User: The target is a YdhG-like domain-containing protein from Asanoa, possibly just one domain of it.

Target sequence: MRPVDTAVEPFLAAVADERRRADARALSALMAEVSGEPPALWAAGIVGFGTYHYRYESGREGDAPLVGFAPRKTQLVVYLVGGYEERYPQTLARLGPHKTGKGCLYLKRLADVDEGALRELIDRTVRVHRG

Starting nanobody: QVQLVESGGGLVQAGGSLRLSCTASGRTSDISASAWFRQAPGKEREFLATVDDILGDEYYMDSVKGRFTISRDKGKNTVYLQMDSLKPEDTAVYYCTAAHVMYPFIFYWGQGTQVTVSS

Structure prediction before any mutation:
Amino acid sequence: MRPVDTAVEPFLAAVADERRRADARALSALMAEVSGEPPALWAAGIVGFGTYHYRYESGREGDAPLVGFAPRKTQLVVYLVGGYEERYPQTLARLGPHKTGKGCLYLKRLADVDEGALRELIDRTVRVHRG
Amino acid sequence: QVQLVESGGGLVQAGGSLRLSCTASGRTSDISASAWFRQAPGKEREFLATVDDILGDEYYMDSVKGRFTISRDKGKNTVYLQMDSLKPEDTAVYYCTAAHVMYPFIFYWGQGTQVTVSS
Repeated sequence: MRPVDTAVEPFLAAVADERRRADARALSALMAEVSGEPPALWAAGIVGFGTYHYRYESGREGDAPLVGFAPRKTQLVVYLVGGYEERYPQTLARLGPHKTGKGCLYLKRLADVDEGALRELIDRTVRVHRG
Repeated sequence: QVQLVESGGGLVQAGGSLRLSCTASGRTSDISASAWFRQAPGKEREFLATVDDILGDEYYMDSVKGRFTISRDKGKNTVYLQMDSLKPEDTAVYYCTAAHVMYPFIFYWGQGTQVTVSS
């Protein structure tokens, strides 16, 4: 799967709440900085950064983003696929207010979390997929 | 693997309503987010709306906000797009998409369903 040919900026601009919009833009900048990759829109309304190629034993293959996020009505969803929730409990303990889900992390405000811890989670996830 | 099948497209007069359905089959328990895109002839694919499967939190583009509603019925593994106050400009092929957040991070697309809005 590859990113959709839809520009990301109009997607981010549609976030109605000014604080969430600013947080979404800041998170996009942070992920771009840590990954070294520009943002792109993927299916399911997810802003993704970079790509890695995967191949199943069956011979099926595809592409996936290294990390990503999605703005939602009330929160930001941060996609950290690769087992972050089991691998980095001490980093999560430093992060501040959040909720966890399968492969994703929910944040209400970037100002309320430890940027260093968030940066670490993003960096480690990028490294998992890059090898 | 997950398969997505859209239904509910068709011909409708301007001002009318249509409800699209997207039914997922296969390993659906790990779908994290679902979304609708559309593509009109000669135009790029356009993101419309998304819903998070855990929180049920939605997100809409301004072009459809107030007219379109995305929703999910977990019991039927179905995502809906309720389209009201339809305009000829809404004529497009509508695509259902989903994200499967297991390793690897997998994205799925349906085959699309045609919506035609006549004046």

Where does the nanobody sit?

Advisor: It covers the target's N-terminal stretch, including F11, the L41–I46 segment, a patch formed by Y52, Y54 and Y56, and loops around R72 and K102. Every structure and binding effect here is computed, not measured. Numbering is sequential along each chain, not an antibody scheme. Replacements are always in the nanobody, and each mutant is compared with the baseline, the best design so far.

User: What does A33→H + T50→A + D57→E + F107→N do?

Advisor: A33 grazes the target, T50 and D57 hydrogen-bond to target A44 and K73/T74 respectively, and F107 packs around target W42 and I46. Predicted binding is much weaker, with no reliable pose. Putting polar asparagine in a hydrophobic site may contribute, but the replacements cannot be separated.

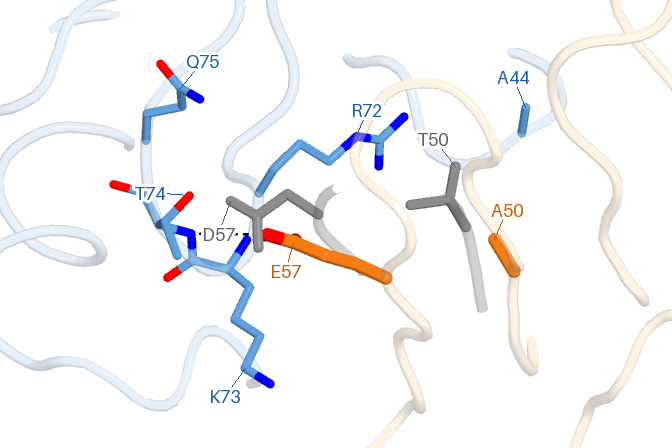
D57→E and T50→A near target A44 and R72–Q75, with old side chains gray, new ones orange and target residues blue. Throughout, dashed lines are the polar contacts of just the one model drawn; only those that persist from model to model count as bonds in the text.

User: And L55→V + Y59→W + Y103→R + P104→F?

Advisor: L55 touches target Y106, Y59 lies against target F11 and V15, and Y103 and P104 meet the tyrosine patch. Predicted binding is essentially unchanged. W59 keeps much of the packing without tyrosine's hydrogen bonds, and R103 makes little contact, which F104's added contact with target Y52 may offset.

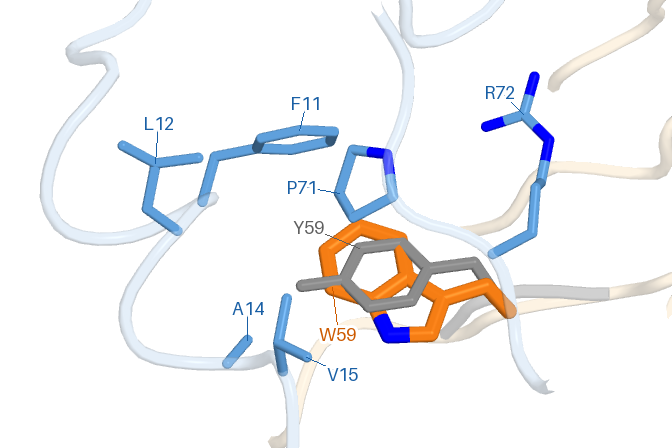
Y59→W beside target F11, A14, V15 and P71.

User: What about F105→M alone?

Advisor: In CDR3, F105 nestles among target I46, P65, Y79 and V81. The mutant is more likely to bind, by the model, and becomes the baseline. Methionine keeps all but I46, while binder D52 gains a salt bridge to target R72. A flexible side chain may let the whole nanobody settle better.

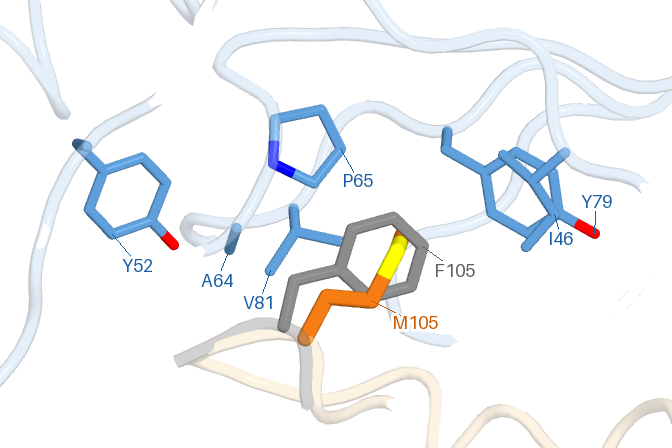
F105→M among target I46, P65, Y79 and V81.

User: How does A33→V + I106→E fare?

Advisor: A33 only brushes target A44, and I106 skims target Y54, Y56 and R60. Predicted binding is stronger, so both carry forward. V33 packs against A44, while E106 hydrogen-bonds to Y56 and forms a salt bridge with R60. An acid plausibly suits this polar, positive spot, though valine may share the credit.

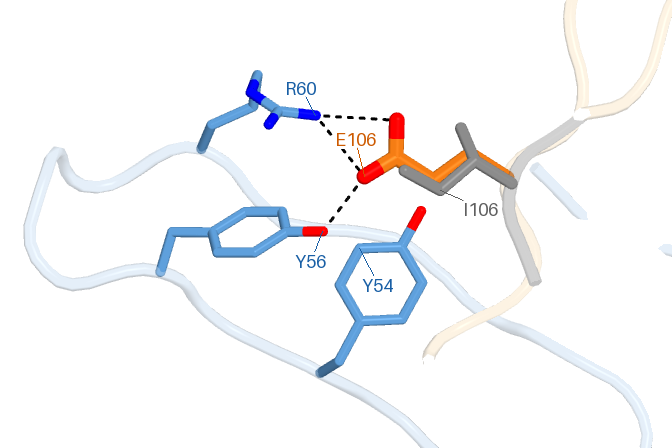
I106→E facing target Y54, Y56 and R60.

User: Next, A35→L + I54→W?

Advisor: A35 rests on target A44, and I54 on target Y106. By the model, this mutant is far less likely to bind, and it has no dependable pose. Both side chains grow, so crowding is a reasonable guess.

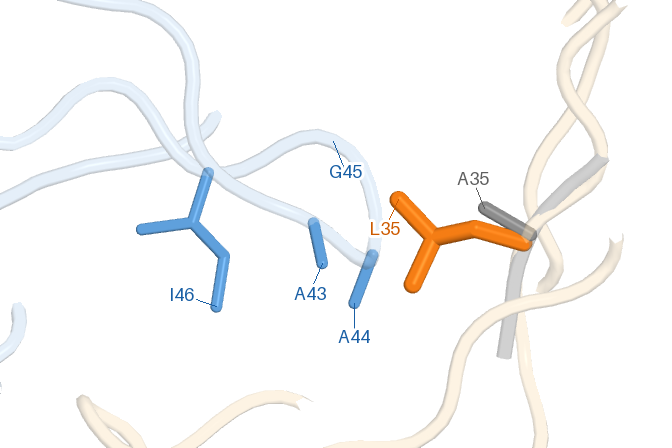
A35→L overlaid on the baseline's pose, near target A43–I46.

User: What happens with L55→W + Y108→W?

Advisor: L55 contacts target R72 and Y106, while Y108 hardly reaches target A43. The prediction stays level. W55 touches target K99 and hydrogen-bonds to Y106, but binder D52 loses its salt bridge, perhaps cancelling the gain. W108 makes little contact.

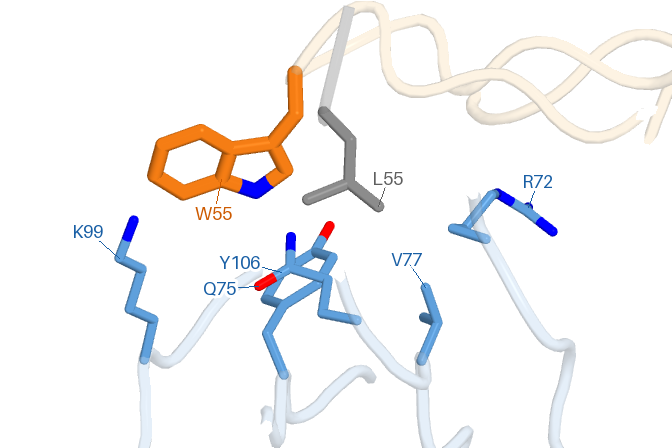
L55→W near target R72, K99 and Y106.

User: And D52→E + Y59→L + A98→W + P104→M?

Advisor: D52 pairs with target R72, and Y59 hydrogen-bonds to the backbone of target F11 and V15. A98 is barely involved, and P104 lies on the tyrosine patch. Predicted binding is weaker. E52 trades the salt bridge for a hydrogen bond to target Y106, and L59 loses its hydrogen bonds and some packing. Either loss could explain it.

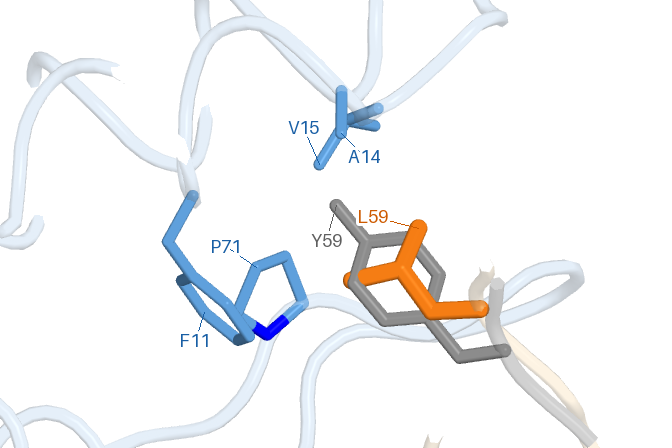
Y59→L beside target F11, A14, V15 and P71.

User: What does P104→R do by itself?

Advisor: P104 packs against target Y52, Y54 and Y56. The mutant is about as likely to bind, by the model. Arginine touches the same rings, although binder Y103 loses contacts, suggesting that proline is not essential here.

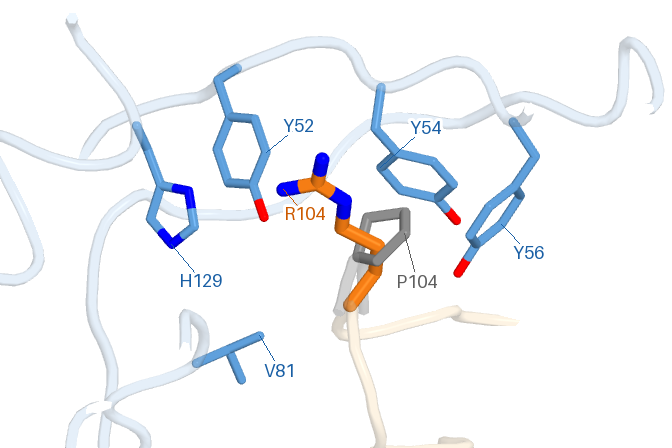
P104→R against target Y52, Y54 and Y56.

User: And D57→E by itself?

Advisor: In this baseline, D57 leans on target K73. Predicted binding holds steady. Glutamate adds hydrogen bonds to target K73 and T74 without benefit, so either acid seems to fit. This replacement alone probably does not explain the first mutant's result.

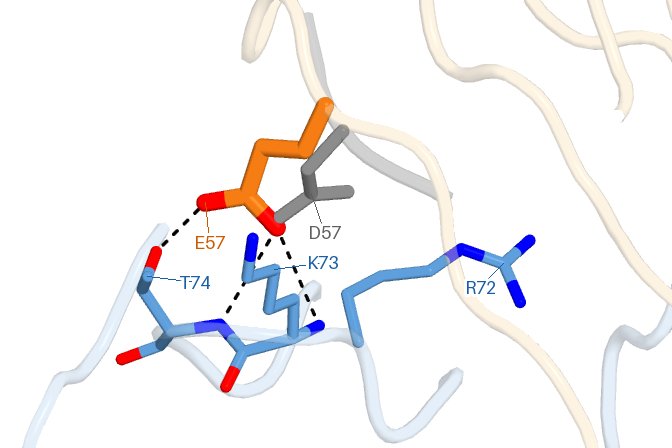
D57→E at target R72, K73 and T74.

User: What about E106→R?

Advisor: E106 hydrogen-bonds to target Y56 and pairs with target R60. Predicted binding becomes much weaker. Arginine finds a hydrogen bond to target Y52 but loses both earlier links. Placing a positive charge near R60 is the likely problem.

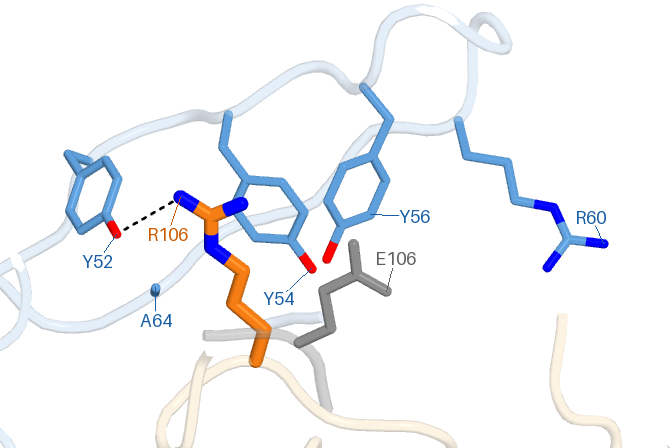
E106→R near target Y52, Y54, Y56 and R60.

User: How about T50→D + L55→W + Y59→R + T97→L?

Advisor: T50 and L55 touch target R72, Y59 sits by target F11, and T97 hydrogen-bonds to the backbone of target A44. The model makes binding far less likely and gives no trustworthy pose. W55 was tolerated earlier, so suspicion falls on the new charges at 50 and 59 or the lost hydroxyl at 97.

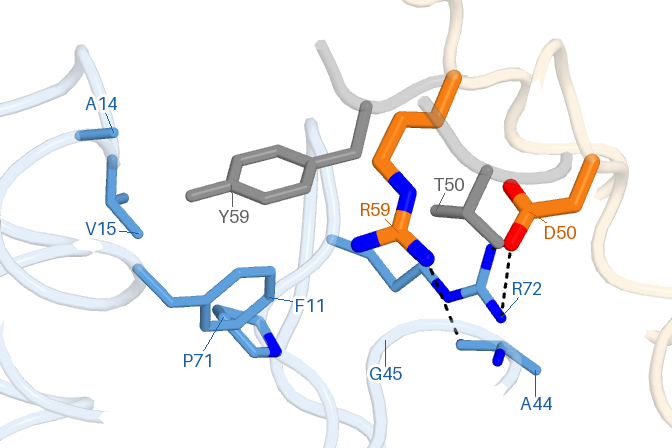
Y59→R and T50→D near target F11, V15, A44 and R72.

User: What does E58→T change?

Advisor: E58, in CDR2, scarcely touches target K73. Predicted binding is stronger, making this the new baseline. T58 forms a backbone-to-backbone hydrogen bond with K73, and binder D57 gains hydrogen bonds to target T74. Threonine favors extended backbones, which may align this stretch with the target loop.

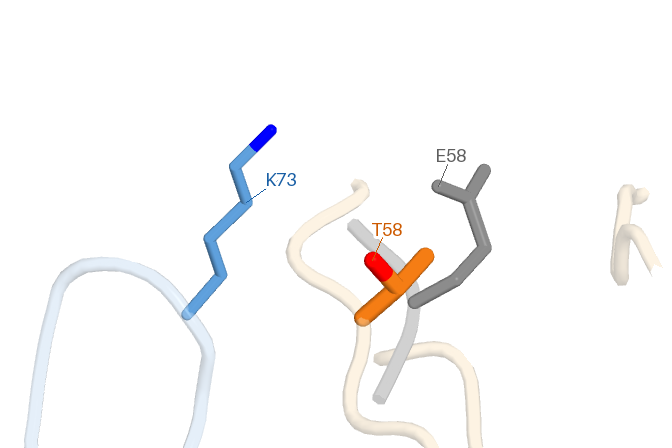
E58→T beside target K73.

User: And D30→Y + S32→K + H100→R + F107→L?

Advisor: D30, S32 and H100 have no consistent target contact, while F107 touches target M1, W42, A43, I46 and P65. This mutant is more likely to bind, by the model, and all four are kept. Y30 packs on target K102, and K32 hydrogen-bonds to its backbone. R100 stays unengaged, and L107 retains only W42 and A43. The added CDR1 contacts may help, but no replacement is isolated.

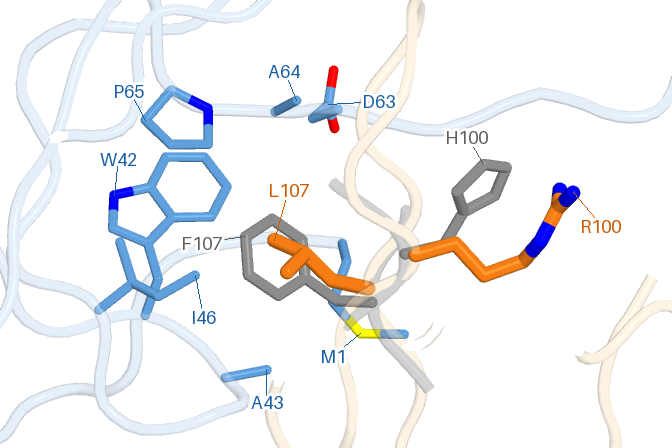
F107→L and H100→R, with target W42, A43, I46 and P65.

User: What about D52→N + Y103→I + P104→L + L107→Y?

Advisor: D52 pairs with target R72, Y103 and P104 cover the tyrosine patch, and L107 meets target W42 and A43. Predicted binding is far weaker, and no pose is convincing. Losing the charge at 52 or adding a hydroxyl at 107 could be responsible.

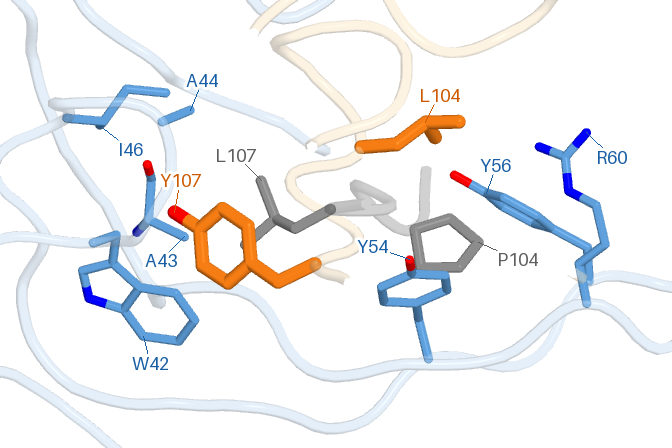
L107→Y and P104→L near target W42, A43, Y54 and Y56.

User: And M102→S + P104→K?

Advisor: M102 grazes target V81 and K102, and P104 spans the three tyrosines. Predicted binding hardly moves. Serine is similarly peripheral, and lysine keeps target Y54 and Y56, so both positions appear forgiving.

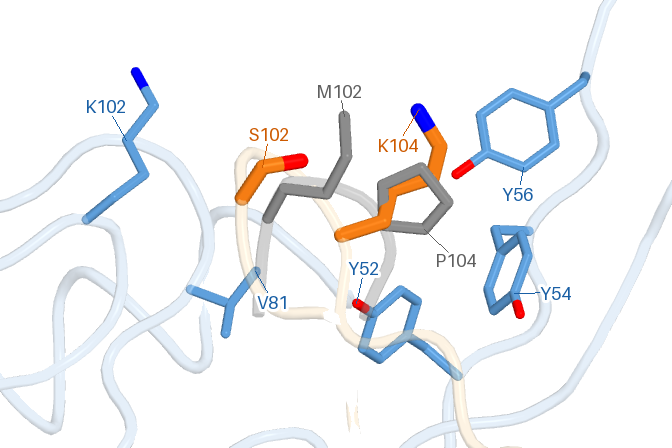
P104→K and M102→S near target Y54, Y56, V81 and K102.

User: How does A35→I + I54→L + D57→Q + Y108→L fare?

Advisor: A35 touches target A44, and I54 target Y106. D57 grips target R72–T74, and Y108 hydrogen-bonds to target R60. The mutant is much less likely to bind, by the model, with no credible pose. Enlarging 35 again accompanies a collapse, hinting at tight space, though 54 changes both times too.

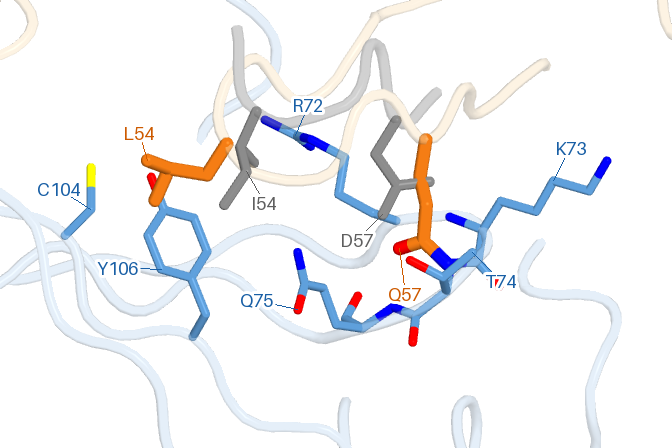
D57→Q and I54→L overlaid on the baseline's pose, near target R72–Q75 and Y106.

User: What about I54→V + D57→E + P104→K + E106→D?

Advisor: I54 contacts target Y106, D57 target R72–T74, P104 the tyrosines, and E106 target R60. Predicted binding is comparable. V54 still reaches Y106, E57 keeps the hydrogen bonds, and D106 keeps the salt bridge. Preserving the chemistry at those positions seems sufficient.

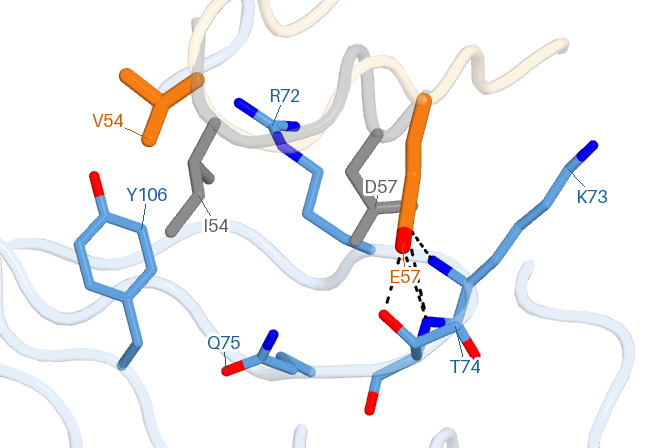
D57→E and I54→V near target R72–T74 and Y106.

User: And P104→I?

Advisor: P104 again starts against target Y52, Y54 and Y56. There is no real change in predicted binding. Isoleucine retains Y52 and Y54, consistent with a surface that accepts varied side chains.

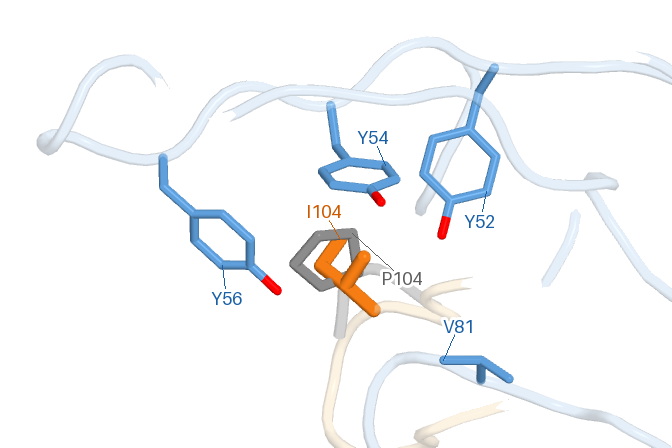
P104→I against target Y52, Y54 and Y56.

User: Which design comes out best?

Advisor: The one carrying D30→Y + S32→K + A33→V + E58→T + H100→R + F105→M + I106→E + F107→L. Its modelled interface is confident, and its predicted binding is much stronger than at the start.

Final sequence: QVQLVESGGGLVQAGGSLRLSCTASGRTSYIKVSAWFRQAPGKEREFLATVDDILGDTYYMDSVKGRFTISRDKGKNTVYLQMDSLKPEDTAVYYCTAARVMYPMELYWGQGTQVTVSS

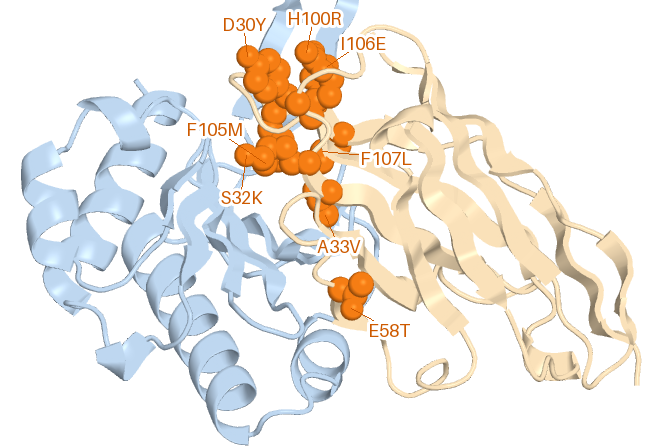
The final complex, with the target pale blue, the nanobody pale orange and changed side chains as orange spheres.

User: So what does this target want from a binder?

Advisor: The predictions favor an acid at binder 106 facing target R60, methionine over phenylalanine at 105 against target P65, Y79 and V81, and threonine at 58 beside target K73. They also favor keeping D52 for target R72, either acid at 57, an aromatic at 59, and leucine or phenylalanine at 107. Y30 and K32 add contacts with target K102. Framework F37, F47 and W109 supply hydrophobic packing throughout, though they are never varied. Positions 55 and 104 are permissive.

The clearest thing to avoid is arginine at 106. Bulk at 35, replacing T50 or T97, and polar side chains at 107 also look risky, but that evidence comes only from combined replacements.